# Tuning a minibinder against a Qipengyuania protein

The target is a Qipengyuania protein annotated as aspartate-semialdehyde dehydrogenase, possibly just one domain of it. Its site comprises an exposed strand edge, a neighboring helix and nearby loops.

Target sequence: MIKKTFLLALPLALAACGSPQESEDPAPQSDEVWDTATLVVGENGMQKRYGNGMGFARFGGSRESADKLLEVAFETVPEKSSSEECGAGPMEFSGVGPLQVAYQDDRFVGWFLRESDDVMTIDGVQPGVTKLSDLKQDFEVREIDSTLPGEFEFTTSSYGTIRGFSEGDEITALQAGMSCFFR

Starting binder, 65 residues: MIRKEIYPTKFDGEPALSLFIFYDGEEVGSPFMAFFLSNISEEEARKELEKLFEEVKEEYLKNNQ

In silico complex, binder last:
Amino acid sequence: MIKKTFLLALPLALAACGSPQESEDPAPQSDEVWDTATLVVGENGMQKRYGNGMGFARFGGSRESADKLLEVAFETVPEKSSSEECGAGPMEFSGVGPLQVAYQDDRFVGWFLRESDDVMTIDGVQPGVTKLSDLKQDFEVREIDSTLPGEFEFTTSSYGTIRGFSEGDEITALQAGMSCFFR
Amino acid sequence: MIRKEIYPTKFDGEPALSLFIFYDGEEVGSPFMAFFLSNISEEEARKELEKLFEEVKEEYLKNNQ
């Protein structure tokens, strides 16, 4: 059966503690995101819904479990690299297309996502697709005055924070956790 | 040093059996994998989760002695 998780047939909506009352427009991409994305990224790491289960890699988990999730999700071995010159100290990385994940002391500490057709947030936010102006309509966005032009952050539907970069109205990248940026 | 706990959880209201991994004596585990119990028996889910843990553990031990 096709998933219709946003079928809100509760116009009477028991005043409950339910999510239907906070927004009358359900997050229209929650099941669409899971059905479309090869991998979902978020403020605490990354995850994938597959067949009969879910896979997770949280910040603070091991490199080995995060690399395994990437391998399972993309059906390929991630490309490894490293840098001794990151602002936060030495880091190692695994890359798959526009997604790069960062490790420090063999722990998963961050991710960086460029324009991608198949990696997105749980809210369906995609670099190269989602407009900054549209993001501002649905989420709390804070522009950041930094040496990195176009830097912003936003509060996700799960009340976490994801950082982003823009050129005008175009979101060019997203990032969470630690990064190799100098500030 | 690396250990696991497997116990029932829920995702989107759907019952699951979830694997949490604890690294280097940490008291808070990291979720790694879960199977929806509507799609697989608890016994089969536990077997698969234990297998996945052993794969991660083997790689971890290679890298950390």
């Amino acid at each position: 059966m096709i998933k219709k998780t946003f079928l809100l047939a509760l116009p009477l909506a028991l005043a409950a503690c339910g999510s239907p009352q906070e927004s009358e427009d359900p997050a229209p991409q929650s099941d669409e995101v899971w059905d479309t994305a090869t991998l979902v990224v978020g403020e605490n790491g990354m995850q994938k819904r597959y067949g009969n289960g879910m896979g997770f890699a949280r910040f603070g988990g091991s490199r080995e479990s995060a690399d395994k999730l990437l391998e399972v999700a993309f059906e390929t071995v991630p490309e490894k690299s490293s840098s001794e010159e990151c602002g936060a100290g030495p880091m190692e990385f695994s890359g798959v297309g526009p997604l790069q994940v960062a490790y420090q002391d063999d722990r998963f500490v961050g991710w960086f996502l460029r324009e991608s057709d198949d990696v997105m947030t749980i809210d369906g936010v995609q670099p190269g697709v989602t407009k900054l102006s549209d993001l501002k309509q649905d989420f709390e966005v804070r522009e950041i005055d930094s040496t990195l032009p176009g830097e912003f952050e936003f509060t996700t539907s799960s009340y976490g924070t994801i950082r982003g970069f823009s050129e005008g109205d175009e979101i060019t990248a997203l990032q969470a956790g630690m990064s190799c940026f100098f500030r | 040093m690396i250990r696991k706990e497997i116990y029932p959880t829920k995702f989107d209201g759907e019952p699951a059996l979830s694997l949490f991994i604890f690294y280097d004596g940490e008291e808070v585990g990291s979720p790694f994998m879960a199977f929806f119990l509507s799609n697989i028996s608890e016994e089969e889910a536990r077997k698969e989760l234990e297998k996945l843990f052993e794969e991660v553990k083997e790689e971890y031990l290679k890298n950390n002695q």

Every structure and outcome here is computed, with no binding measurements behind it. Each mutant changes the binder and is compared with the reference, the best design so far.

## 1. Pro31 and Val56

The binder's strand residue Pro31 rests on target Phe56 and Arg58, and its helix residue Val56 on target Glu64 and Ser65. How does binding shift, if at all, with aspartate in place of Pro31 and glutamine in place of Val56?

Predicted binding shifts sharply downward, and no reliable pose emerges. Both changes make nonpolar contacts polar, and either could be responsible.

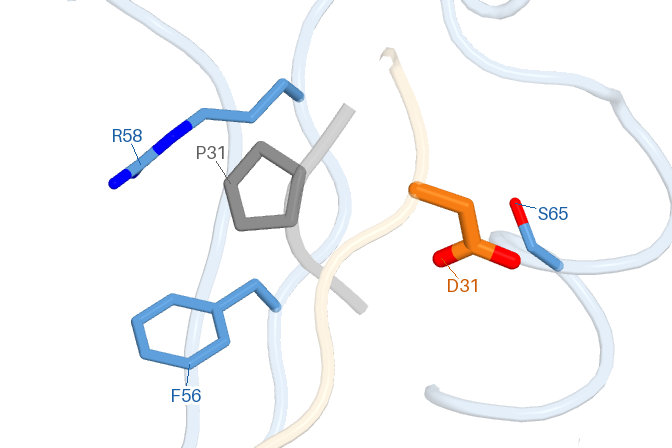
Aspartate in place of Pro31, overlaid on the reference pose near target Phe56 and Arg58, with the old side chain gray, the new orange and target residues blue. Throughout, dashed lines are the polar contacts of just the one model drawn; the description keeps to bonds found in a majority of the models.

## 2. Tyr23

Tyr23, on a binder strand, lies against target Gly61, Ser62 and Arg107 and hydrogen-bonds to Ser62 and Ser65. Would valine in its place help or hurt?

It hurts predicted binding badly, leaving the placement uncertain. Valine probably lacks both the reach and the hydroxyl this spot calls for.

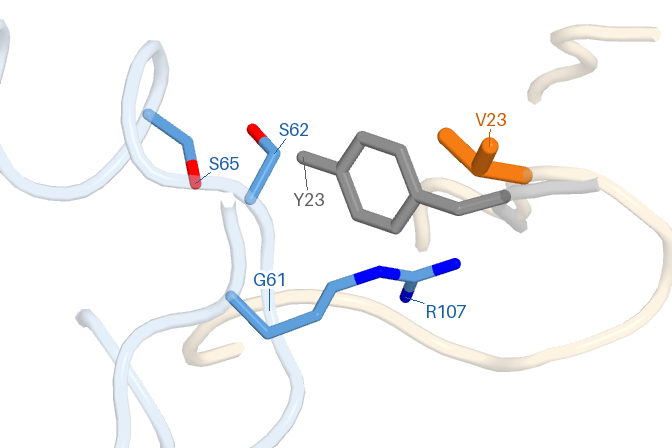
Valine in place of Tyr23, overlaid near target Gly61, Ser62, Ser65 and Arg107.

## 3. Asn63

Near the end of the binder's helix, Asn63 touches and hydrogen-bonds to target Glu64. Should arginine in its place be avoided?

Not necessarily; it is predicted to be neutral, so the reference stays. Arginine forms salt bridges with target Glu64 and Asp106, but binder Tyr23 loses contact with target Arg107, perhaps canceling the benefit.

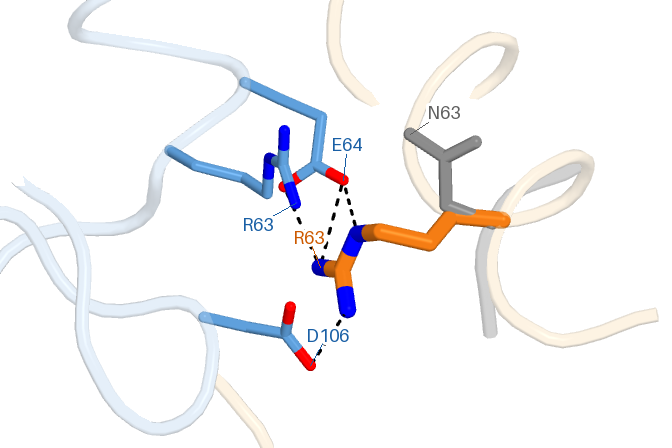
Arginine in place of Asn63, near target Arg63, Glu64 and Asp106.

## 4. Phe35 and Glu55

The binder's strand residue Phe35 touches target Asn52, while helical Glu55 forms a salt bridge with target Lys68. Do tryptophan in place of Phe35 and glutamine in place of Glu55 hurt binding?

Yes, predicted binding falls, with no dependable pose. The larger ring may crowd its neighbors, or the missing charge may matter.

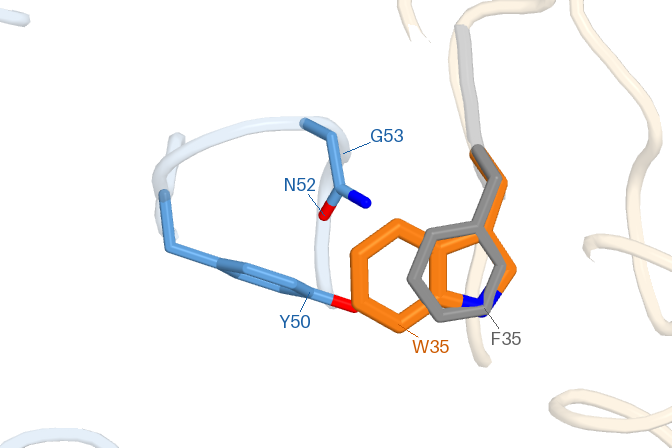
Tryptophan in place of Phe35, overlaid near target Tyr50, Asn52 and Gly53.

## 5. Phe11

Phe11, on the binder's first strand, leans on target Phe56. With glycine in its place, does the mutant gain or lose affinity?

It loses predicted affinity. Glycine makes no lasting contact, and the binder moves. The ring likely supplies useful nonpolar cover, and glycine may also loosen the strand.

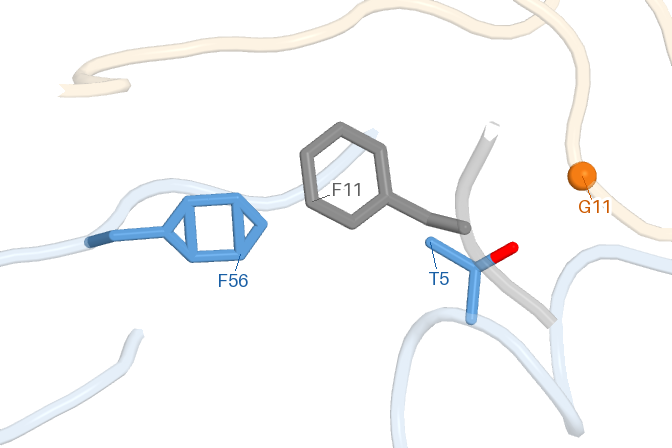
Glycine in place of Phe11, with target Thr5 and Phe56.

## 6. Val56 and Glu59

On the binder's helix, Val56 meets target Glu64 and Ser65, and Glu59 meets target Glu64. Is the mutant with serine in place of Val56 and glutamine in place of Glu59 a downgrade?

Yes, a large predicted downgrade, without a trustworthy pose. Both mutants with a polar residue at binder position 56 fare badly, suggesting a need for nonpolar packing, though each carries another change.

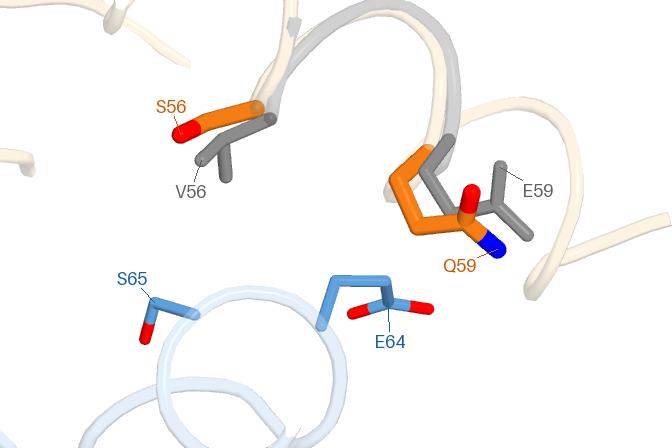
Serine in place of Val56 and glutamine in place of Glu59, overlaid near target Glu64 and Ser65.

## 7. Phe32 and Asn64

The binder's strand residue Phe32 pairs its backbone with target Phe56 and lays its ring on target Ser65 and Lys68. Helical Asn64 only grazes target Glu64 and Asp106. Which way does binding move with glutamine in place of Phe32 and serine in place of Asn64?

Steeply downward, by prediction, and the pose is unresolved. Losing the nonpolar ring seems the likelier cause, but neither change is tested alone.

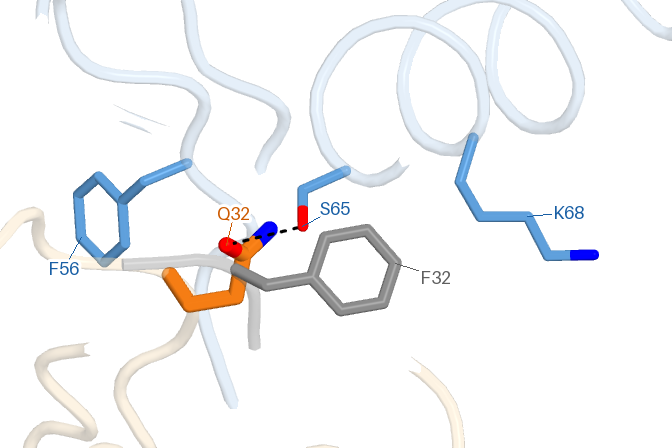
Glutamine in place of Phe32, with target Phe56, Ser65 and Lys68.

## 8. Glu59

The binder's Glu59 sits against target Glu64, acid beside acid. Would leucine in its place help or hurt?

It helps predicted binding, and this mutant becomes the reference. Leucine touches target Glu64 and Lys68, plausibly removing repulsion while covering their hydrocarbon stems. The pose shifts, separating binder Tyr23 from target Arg107 and binder Val56 from target Ser65.

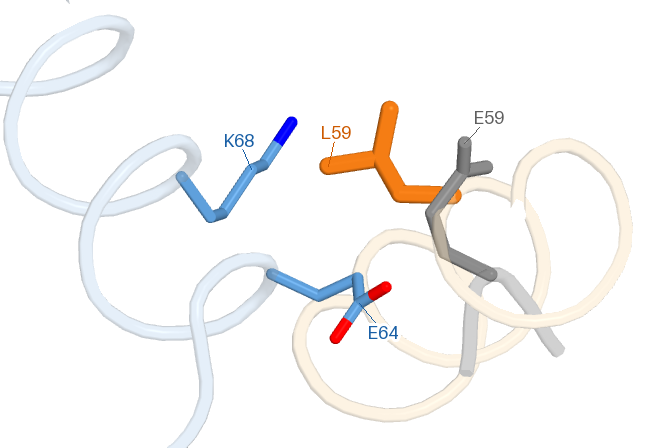
Leucine in place of Glu59, with target Glu64 and Lys68.

## 9. Phe32 and Asn63

Binder Phe32 pairs with target Phe56 and covers target Ser65 and Lys68; binder Asn63 hydrogen-bonds to target Glu64. Should methionine in place of both be avoided?

Yes, predicted binding drops steeply, and no convincing pose remains. Flexible methionine may replace the ring poorly, and it cannot donate asparagine's hydrogen bond. The two effects cannot be separated.

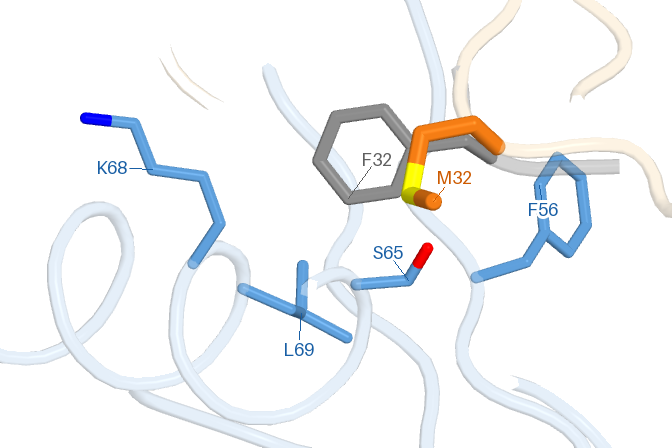
Methionine in place of Phe32, overlaid near target Phe56, Ser65, Lys68 and Leu69.

## 10. Glu26

Glu26, in a binder loop, forms a salt bridge with target Arg107. Does aspartate in its place hurt binding?

No, it is predicted to help, and it is kept. The bridge survives on a shorter side chain, which may seat the loop better. Binder Tyr23 gives up its hydrogen bonds to target Ser62 and Ser65 but reaches target Asp106. Binder Pro31 and Val56 regain target Phe56 and Ser65, respectively.

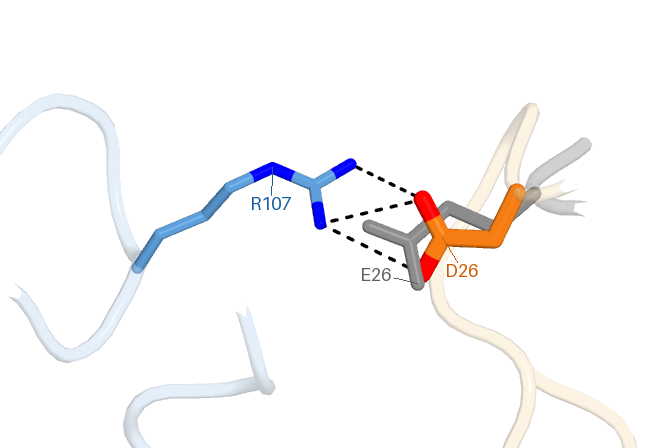
Aspartate in place of Glu26, with target Arg107.

## 11. Ala34

On the binder's pairing strand, Ala34 hydrogen-bonds through its backbone to target Met54. Does methionine in its place gain or lose affinity?

Neither; predicted affinity is conserved, and the reference stands. Methionine keeps the backbone bond and adds packing on target Met54 and Phe56, so extra contact alone need not pay.

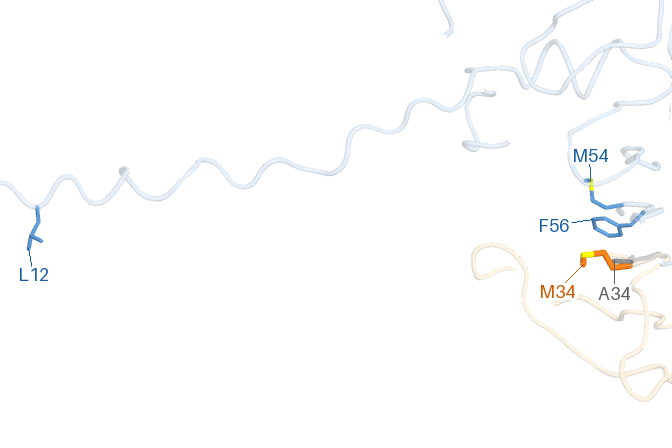
Methionine in place of Ala34, with target Leu12, Met54 and Phe56.

## 12. Ala34 and Asn39

Binder Ala34 pairs with target Met54, while the loop residue Asn39 touches target Asn52 and hydrogen-bonds to the backbone of target Gly51. Are methionine in place of Ala34 and valine in place of Asn39 together a downgrade?

No, a predicted upgrade, and both are carried forward. Methionine packs as before, valine keeps the Asn52 contact without the hydrogen bond, and binder Phe11 moves from target Phe56 to Met54. Since methionine alone is neutral, valine appears to matter, perhaps by shedding water more easily, though it may need its partner.

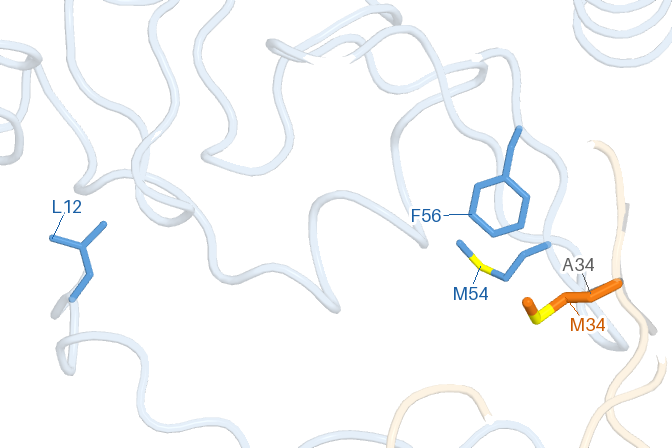
Methionine in place of Ala34 in the double mutant, with target Leu12, Met54 and Phe56.

## 13. Asp24 and Phe32

The binder's loop residue Asp24 just brushes target Arg107, and its Phe32 pairs with target Phe56 while covering target Ser65 and Lys68. How does binding shift with glycine in place of Asp24 and leucine in place of Phe32?

It shifts upward in the prediction, giving a new reference. Glycine makes no stable contact, and leucine retains the backbone pairing and Ser65. Binder Leu52 now meets target Lys68, while binder Val56 leaves target Ser65. A ring is evidently dispensable, but the gain could come from repacking, a more relaxed loop, or both.

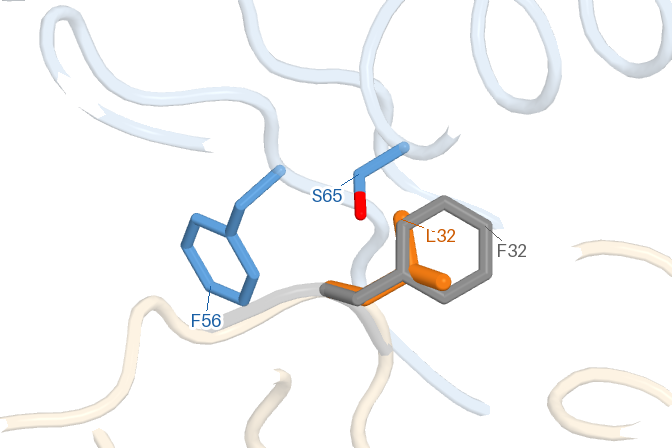
Leucine in place of Phe32, with target Phe56 and Ser65.

## 14. Phe20

Phe20, on the binder's second strand, has no persistent contact with the target. Would aspartate in its place help or hurt?

It hurts predicted binding. Aspartate makes no lasting contact either, so the interface offers no explanation. A charge here may unsettle the binder's own fold.

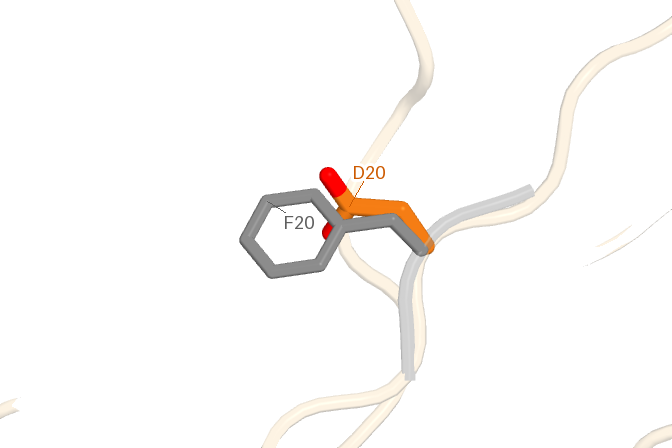
Aspartate in place of Phe20, with no target residue close enough to draw.

## 15. Tyr23

Binder Tyr23 now lies against target Ser62, Asp106 and Arg107, hydrogen-bonding to Asp106 and, through backbone, to Arg107. Should arginine in its place be avoided?

Yes, predicted binding plunges, and the binder cannot be placed reliably. With both short valine and long arginine faring poorly, the site seems to prefer tyrosine's flat ring and hydroxyl.

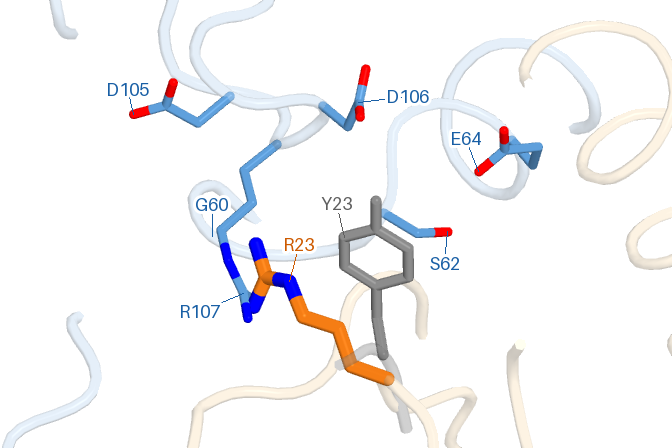
Arginine in place of Tyr23, overlaid near target Ser62, Asp106 and Arg107.

## 16. Asn63

Binder Asn63 still hydrogen-bonds to target Glu64. Does glycine in its place hurt binding?

Yes, the predicted loss is large. Glycine only skims target Arg63, and new packing of binder Glu55 on target Lys68 does not compensate. Since arginine is tolerated here, a polar link to Glu64 probably matters; glycine may also fray the helix.

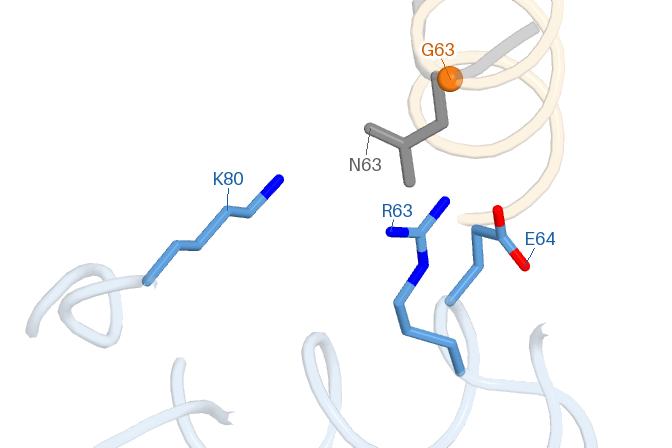
Glycine in place of Asn63, with target Arg63, Glu64 and Lys80.

## 17. Phe36

Phe36, on the binder's pairing strand, makes a backbone hydrogen bond with target Asn52 and spreads over target Asn52, Gly53 and Met54. Does isoleucine in its place gain or lose affinity?

It loses a great deal of predicted affinity. The backbone bond persists, but the packing disappears, the pose shifts and binder Leu59 leaves target Lys68. Glycine's lack of a side chain likely leaves a flat patch that suits a ring better than branched isoleucine.

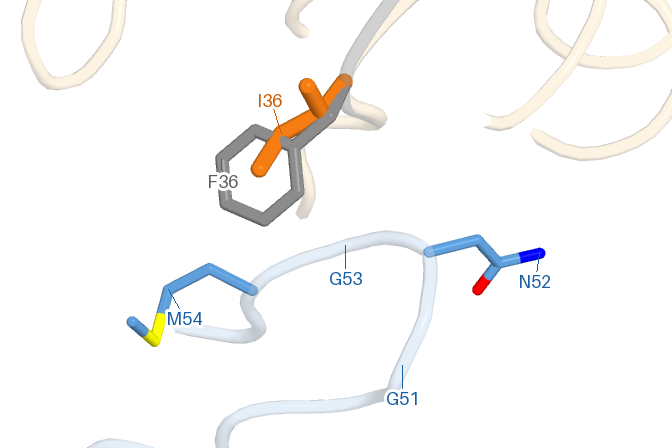
Isoleucine in place of Phe36, with target Gly51, Asn52, Gly53 and Met54.

## What the target wants

The best design is mutant 13, which carries Gly24, Asp26, Leu32, Met34, Val39 and Leu59. It is predicted to bind far better than the start, with a confidently modelled interface.

Its sequence: MIRKEIYPTKFDGEPALSLFIFYGGDEVGSPLMMFFLSVISEEEARKELEKLFEEVKELYLKNNQ

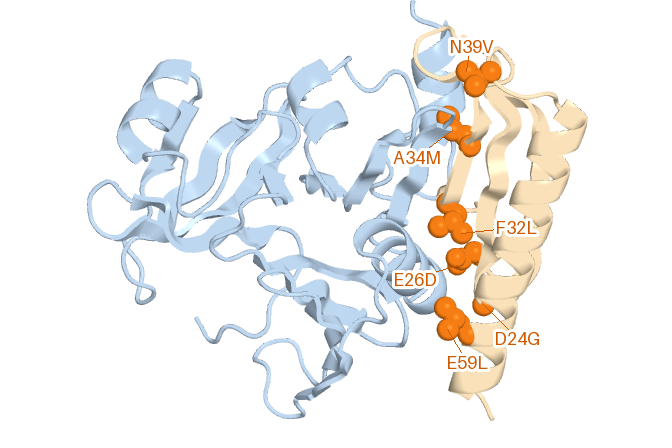
The final complex, with the target pale blue, the binder pale orange and the changed side chains as orange spheres.

The predictions favor a binder strand whose positions 32, 34 and 36 pair with the backbone of target Phe56, Met54 and Asn52. Nonpolar side chains surround that pairing: leucine at 32, methionine or alanine at 34, valine at 39, and phenylalanine at 11 and especially 36.

Against the target's helix, they favor nonpolar binder residues at 56 and 59 covering Glu64 and Lys68, and a hydrogen-bond donor at 63 reaching Glu64. Near target Asp106 and Arg107, they favor tyrosine at binder position 23 and a short acid at 26. Binder Pro31, Phe35 and Glu55 are prudently kept, though each is tested only alongside another change.

The predictions argue against replacing the binder's rings at 11, 23 and 36, charging position 20, putting glycine at 63, or leaving an acid at 59 beside target Glu64.